# Mutations in a minibinder against a Lachnospiraceae tetratricopeptide repeat protein

The binder covers a mostly helical surface on a tetratricopeptide repeat-containing protein from Lachnospiraceae, where aromatic and aliphatic side chains lie among lysines, glutamines and an arginine. All structures and outcomes here are computed, and none has been checked by experiment.

Target sequence: MNIDIPEMLIRAQELQKGGDYTYSRKLYKEFFECNDTHPLRFKALFEVADNYYHAKNYKSAKHGYEDFLEYCSVQEDVTEQESGWIDAYTKLANSRLKMIEQIVDKGKK

Starting binder, 85 residues: SEENALKAVDEILELLDKYMNKLSAEELKEGVKKIAEKYGIDPKKLNVPEFVDRFMKAAKDPGAFSLQAAQEAAKLVDILEELNQ

Backbone model:
Amino acid sequence: MNIDIPEMLIRAQELQKGGDYTYSRKLYKEFFECNDTHPLRFKALFEVADNYYHAKNYKSAKHGYEDFLEYCSVQEDVTEQESGWIDAYTKLANSRLKMIEQIVDKGKK
Amino acid sequence: SEENALKAVDEILELLDKYMNKLSAEELKEGVKKIAEKYGIDPKKLNVPEFVDRFMKAAKDPGAFSLQAAQEAAKLVDILEELNQ
Repeated sequence: MNIDIPEMLIRAQELQKGGDYTYSRKLYKEFFECNDTHPLRFKALFEVADNYYHAKNYKSAKHGYEDFLEYCSVQEDVTEQESGWIDAYTKLANSRLKMIEQIVDKGKK
Repeated sequence: SEENALKAVDEILELLDKYMNKLSAEELKEGVKKIAEKYGIDPKKLNVPEFVDRFMKAAKDPGAFSLQAAQEAAKLVDILEELNQ
């Protein structure tokens, strides 16, 4: 099922692909904060963390993925579409968290 | 190993994220294959041509990070973790 993508998210995605991780995550965060029932809020929150990851700010990325997982864990009465976003991004967030752990462990060596 | 699976996931997703709109399907398939080989993963076990085709079809939808694209990325994580056991 296709959904209309708000222009704000299109711009956030373009900024991220162009390497402007700071402005990208600010747009994703603003969308999340202003759109508390939109099904794309899960993608927006995940992408806040992923922008930190791409910027190699692993401390902030870790906190962002953990915030995403906590947000998902307390959601009630989600639609089937929202459940799909939660399931997919939870797997990606856990993979990212494991990867961050490896990066941090190698740095401590 | 799990370390190699995690690195493969990271590099494959980065390739798709940055180059999906810049490279042909054949160039992307070759790139995914090379990343898999770099980390000791048999590209045939990933079914690389089919995976890339499904991801690109999902991403051509107006929502380039559509639910289907996110689901294909999550399946990649699952497959690579299983192949490293």

The starting binder meets the target mainly through helices 1 and 5. Its D10, D78 and E81 pair with the target's R96, K91 and K98, respectively, while nonpolar residues of helix 5 rest against the target between G84 and S95. Each mutant is made from, and compared with, the baseline, meaning the best design so far.

## E81N

E81N, in helix 5, leaves predicted binding about the same. The glutamate forms a salt bridge with target K98, whereas the shorter, neutral asparagine finds no lasting partner. This charge pair seems to contribute little, and the starting design remains the baseline.

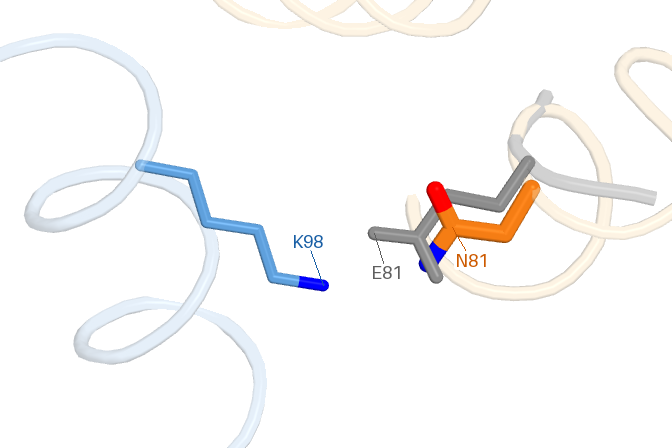
E81N, with the old side chain in gray, the new one in orange and target K98 in blue. Only one of the repeated predictions is pictured each time, with dashes for its possible hydrogen bonds; a bond that most other predictions lack is treated as absent in the text.

## F65E

With F65E, in the loop before helix 5, the binder is predicted to bind worse. The phenylalanine lies against target Q13 and K43, but glutamate holds on to neither, despite the lysine's opposite charge. Binder L67 also loses target G84, and binder A70 loses target W85, suggesting that the ring helps seat the neighboring helix.

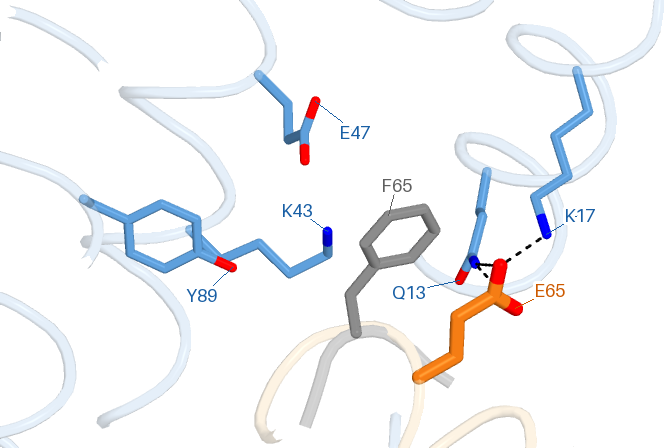
F65E among target Q13, K17, K43, E47 and Y89.

## V52L

The helix 3 mutant V52L is less likely to bind, by the model. Neither side chain makes a persistent contact with the target, so the interface offers no explanation. The larger leucine may fit less well within the binder itself.

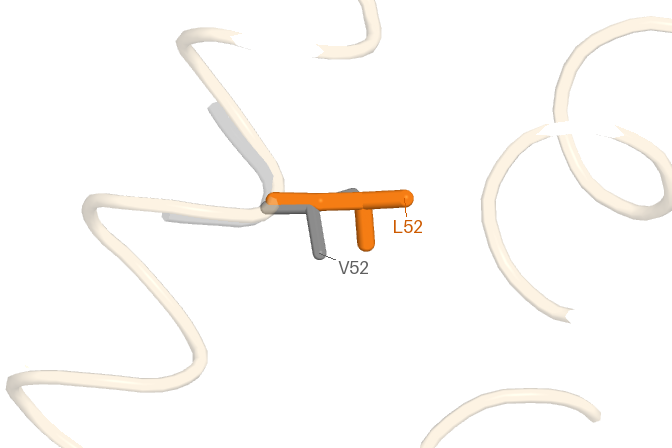
V52L, with no target residue near enough to draw.

## D10N

D10N, in helix 1, makes no appreciable difference to predicted binding and is not kept. The aspartate rests against target Y53, hydrogen bonds to it and forms a salt bridge with target R96. Asparagine has only a hydrogen bond to R96, so the charge and the tyrosine contact both appear dispensable here.

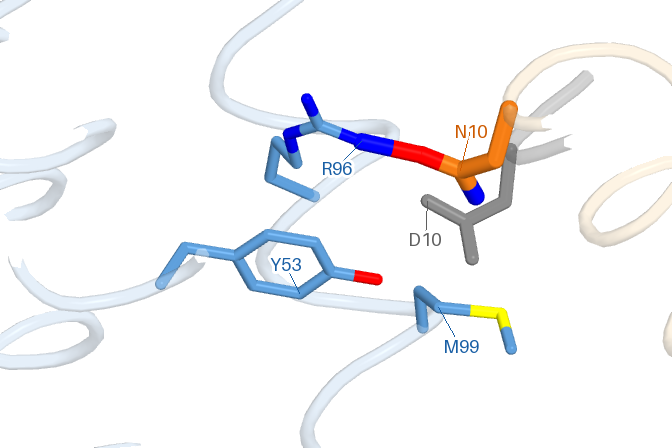
D10N beside target Y53, R96 and M99.

## K57N

K57N, in helix 3, is predicted to boost binding and joins the baseline. Neither residue engages the target steadily, and binder A70 loses its contact with target Y89, so the contacts do not account for the gain. One possibility is that shedding a positive charge suits this lysine-rich surface.

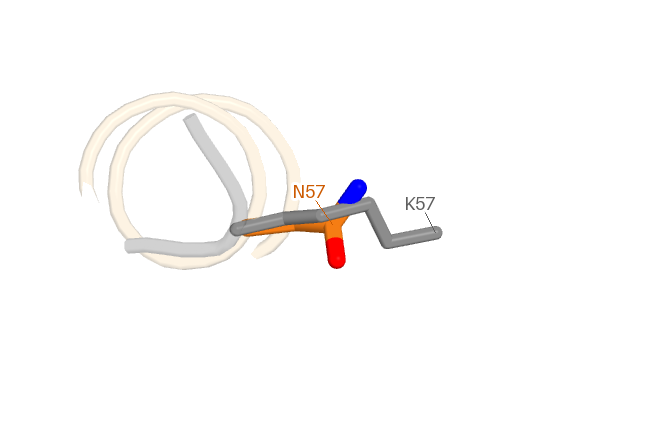
K57N, with no target residue in drawing range.

## L67R

The helix 5 mutation L67R is predicted to destabilize the complex greatly. Arginine touches the same target residues as leucine: Q81, G84 and W85. Elsewhere, binder A70 regains target Y89 and binder A64 loses target Q13. The likely cost is partly burying a charge where a nonpolar side chain covered the tryptophan.

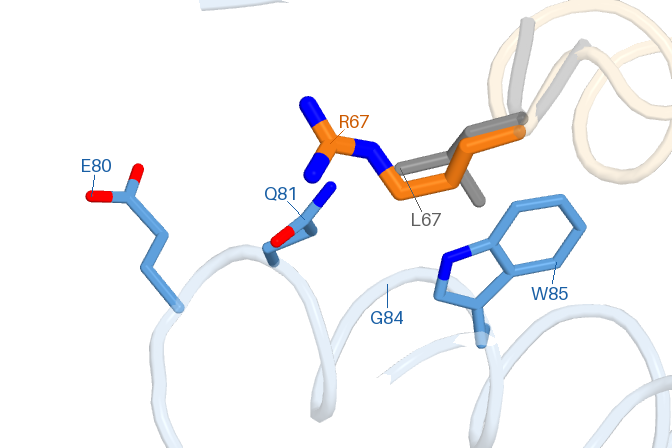
L67R against target E80, Q81, G84 and W85.

## D61E

Lengthening a helix 4 side chain with D61E is predicted to diminish binding. The aspartate only grazes target I3, and glutamate has no regular partner. Binder A64 loses both its contact with target Q13 and its backbone hydrogen bond to target K43, although binder A70 picks up target Y89. With the charge unchanged, altered local geometry is a plausible cause.

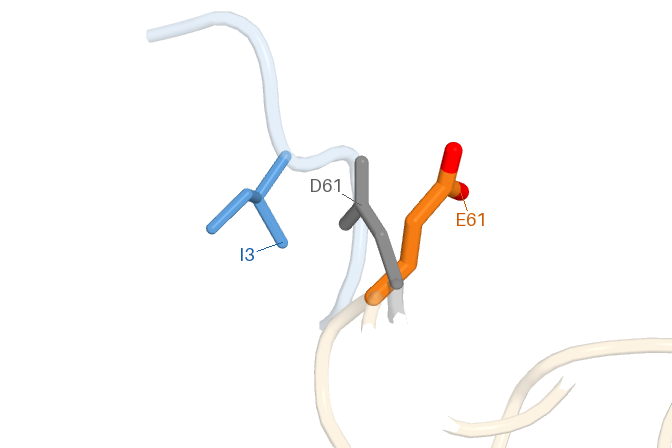
D61E near target I3.

## L67K

The L67K mutant is far less likely to bind, by the model. Of the leucine's partners on the target, lysine keeps W85 and lets go of Q81 and G84. Binder A70 trades target W85 for Y89, and binder A64 parts from target Q13. As with arginine, the patch seems to disfavor a long, positively charged side chain.

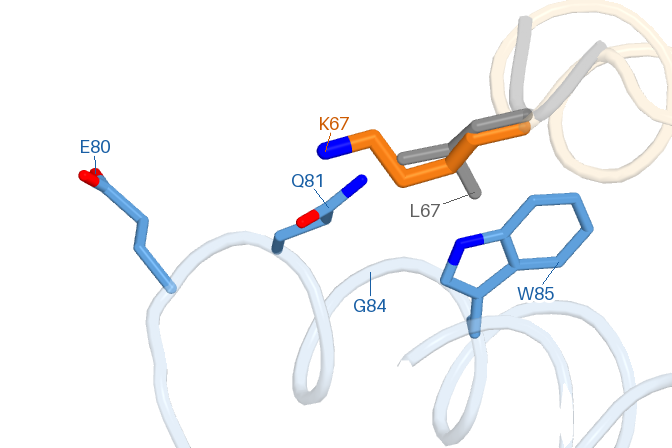
L67K alongside target E80, Q81, G84 and W85.

## L13A

Trimming a helix 1 side chain with L13A gives a mutant predicted to bind worse. The leucine's faint contact with target L92 disappears, and binder K7 comes away from target M99. Because the direct contact is so marginal, the leucine may matter more for holding helix 1 in place.

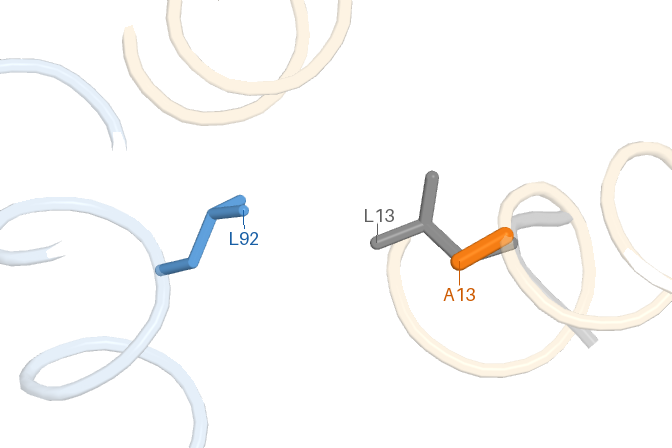
L13A next to target L92.

## D61N

D61N is predicted to destabilize the complex. Asparagine loses the glancing contact with target I3, which hardly explains the result. Glutamate keeps the charge and asparagine keeps the size, yet both fall short, so this spot in helix 4 may depend on having both properties.

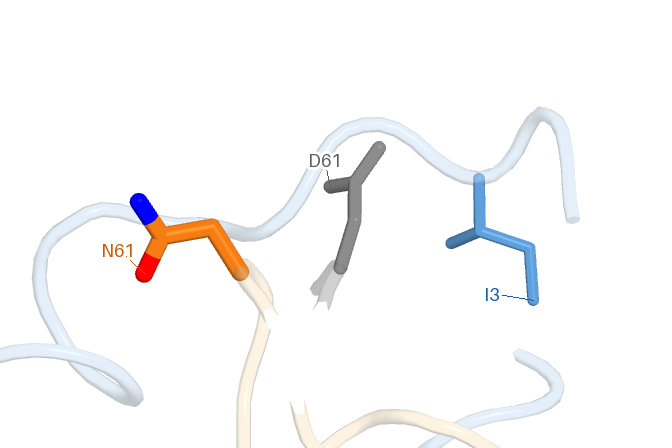
D61N near target I3.

## F65L

The loop mutation F65L is predicted to diminish binding. In this baseline the phenylalanine nestles among target I5, L9, I10, Q13, L40 and K43, while leucine merely brushes Q13. Binder P62 loses target I5 and binder A64 loses target Q13 and K43, though binder A70 gains target Y89. Leucine is hydrophobic too, but probably too small to fill this pocket.

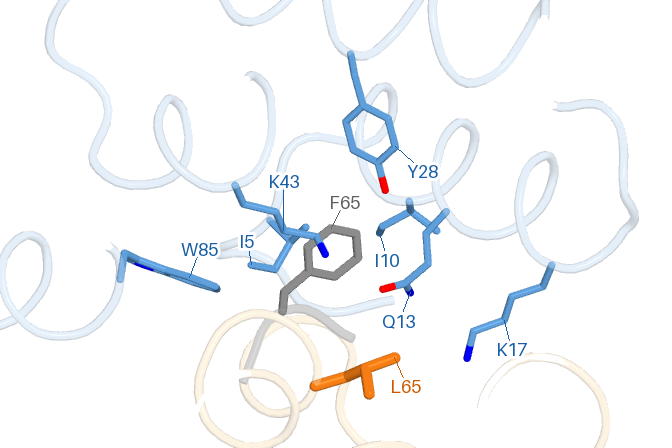
F65L among target I5, I10, Q13, K17, Y28, K43 and W85.

## P62L

With P62L, in helix 4, the binder is predicted to bind far better, and this mutant becomes the baseline. The proline sits against target I5, whereas leucine has no stable contact with the target.

The whole binder shifts, however. Its N47 now hydrogen bonds to target Q102, and its P49 settles onto target K98 and M99. In helix 1, E3 leaves target Q102 and K106, and L6 leaves target K98. Proline restricts the backbone, so replacing it may permit a pose that makes better use of helix 3.

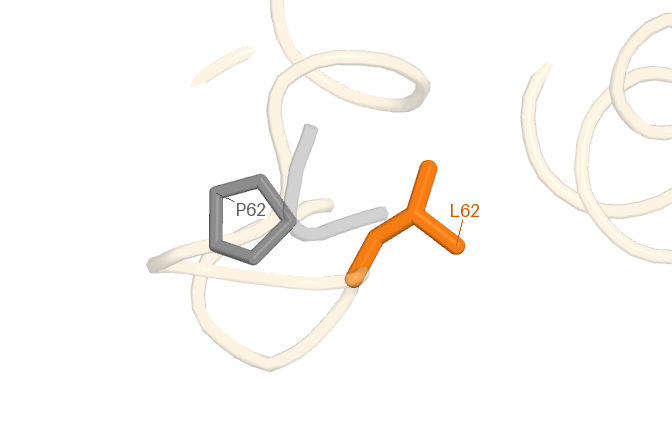
P62L, with the old binder overlaid on the new pose and no target residue close enough to show.

## G63Q

G63Q, also in helix 4, makes the design less likely to bind, by the model. Neither residue has a consistent target partner, and a new contact between binder A70 and target Y89 does not explain the decline. Glycine may allow a backbone shape that glutamine adopts less readily.

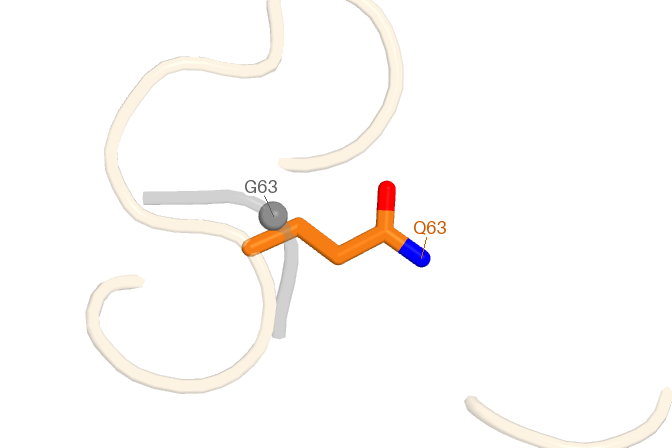
G63Q, with no target residue close enough to appear.

## S1G

Predicted binding is essentially unchanged by S1G, so the baseline keeps its serine. This residue lies in the loop at the binder's N terminus, where neither serine nor glycine stays in touch with the target.

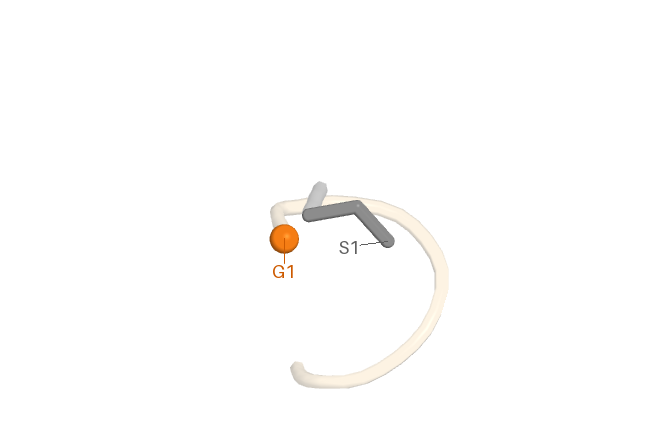
S1G, with the target too distant to draw.

## P49W

P49W, in helix 3, is predicted to diminish binding sharply. Proline lies against target K98 and M99, and tryptophan against K98 and Q102. Binder V52, D53 and M56 now reach target M99, but binder N47 loses its hydrogen bond to target Q102, binder M56 leaves target F46, and binder D61 loses its salt bridge with target K17. The bulky ring probably changes how helix 3 sits.

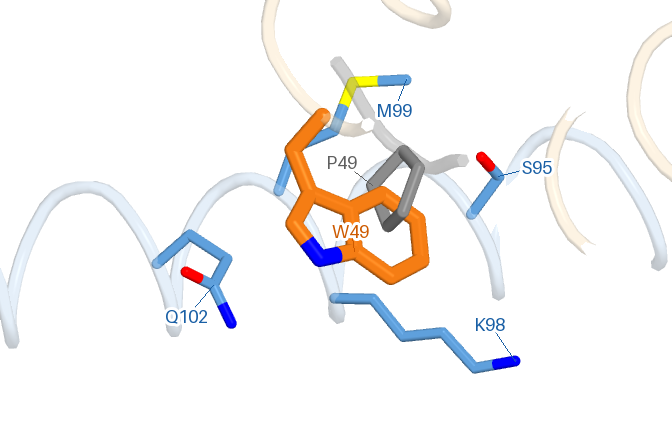
P49W facing target S95, K98, M99 and Q102.

## M56E

The helix 3 mutant M56E is predicted to bind much worse. Methionine fits against target F46, L92 and R96. Glutamate keeps L92, hydrogen bonds to target S95 and forms a salt bridge with R96, but gives up F46.

Binder N57 and K60 gain hydrogen bonds to the target, while binder N47, P49 and D61 lose their links to target Q102, K98 and K17, respectively. The new polar contacts apparently cannot repay the cost of stripping water from a carboxylate in a largely hydrophobic site.

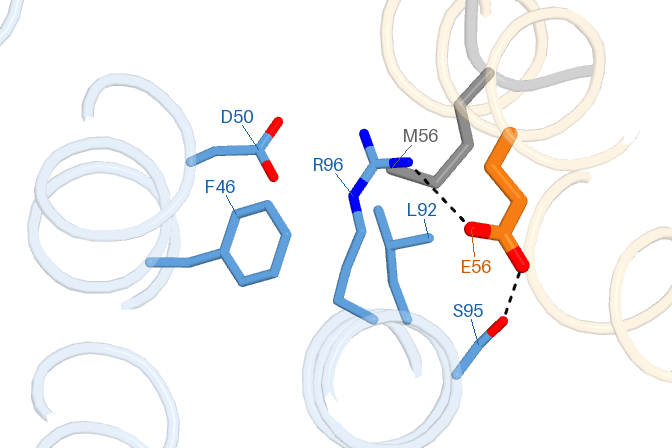
M56E among target F46, D50, L92, S95 and R96.

## A59S

A59S, in the loop between helices 3 and 4, is predicted to stabilize the complex and is carried forward. Neither residue holds a target contact, so the effect is probably indirect, perhaps through the serine hydroxyl favoring a different loop shape.

The backbone hydrogen bond to target K43 passes from binder A64 to L62. Binder E50 and A70 gain contacts with target M99 and Y89, respectively, while binder D61 and L67 lose target K17 and Q81.

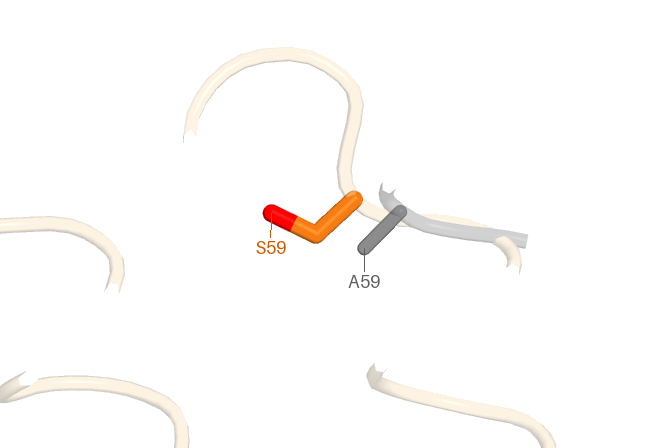
A59S, with no target residue near enough to include.

## F65L with P62L and A59S present

On this baseline, F65L is again predicted to bind worse. Leucine retains target I5, I10 and Q13 but misses L9, L40 and K43, and binder L62 loses its backbone hydrogen bond to K43. Binder K60 gains a hydrogen bond to target Q16 and salt bridges with target E47 and D50, which seem not to make up for the emptier pocket.

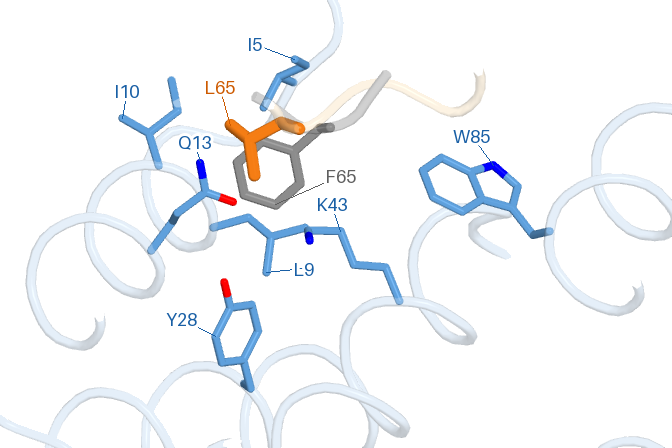
F65L surrounded by target I5, L9, I10, Q13, Y28, K43 and W85.

## V52F

V52F, in helix 3, is predicted to destabilize the complex severely. Valine just skims target L92 and S95, whereas phenylalanine presses on target S95 and M99. Binder P49 and E50 come off target K98 and M99, respectively. Binder K60 gains salt bridges with target E47 and D50, and the hydrogen bond to target K43 returns from binder L62 to A64. Together with V52L, this suggests little room for anything larger than valine.

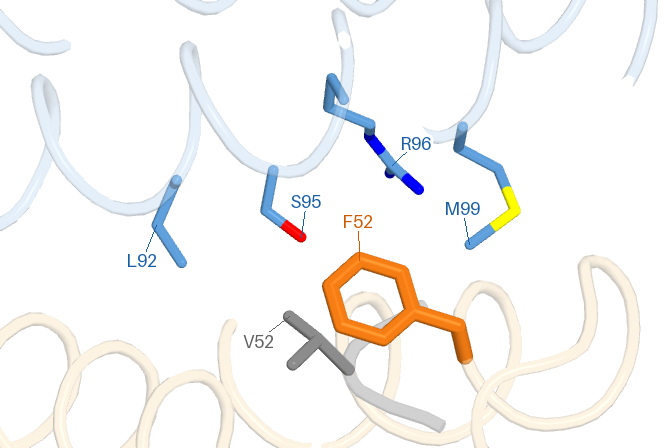
V52F beside target L92, S95, R96 and M99.

## K57N, A59S and P62L together

The best design carries K57N, A59S and P62L. It is predicted to bind far better than the starting binder, and the model is confident in its interface.

Final sequence: SEENALKAVDEILELLDKYMNKLSAEELKEGVKKIAEKYGIDPKKLNVPEFVDRFMNASKDLGAFSLQAAQEAAKLVDILEELNQ

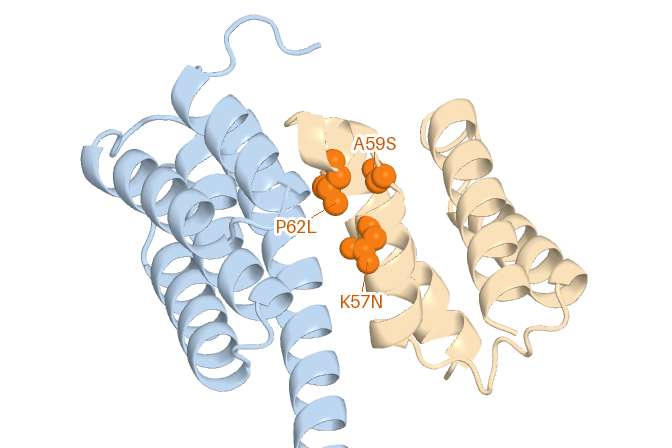
The final complex, with the target in pale blue, the binder in pale orange and the mutated side chains as orange spheres.

## What the target wants from a binder

The predictions favor an interface built from binder helices 3 and 5 and the segment between them. Its main nonpolar anchors are an aromatic ring at 65 in the pocket around target I10 and L40, a leucine at 67 on target W85, and a methionine at 56 against target F46 and L92. A compact proline at 49 suits target K98 and M99.

In the final model, binder alanines 70, 73 and 74 lie close against the target from A88 to L92, and binder N47 hydrogen bonds to target Q102. Acidic binder residues D53, D78 and E81 meet target R96, K91 and K98, respectively. Of these positions only 81 is tested, and its charge seems optional in the starting design.

The predictions disfavor glutamate at binder 56 or 65, a positive charge at 67, leucine in place of the ring at 65, and extra bulk at 49 or 52, even when new contacts appear. They also favor keeping binder L13, D61 and G63, and placing asparagine at 57, serine at 59 and leucine at 62. None of these last three side chains steadily touches the target, so they probably help by influencing how the anchors are presented.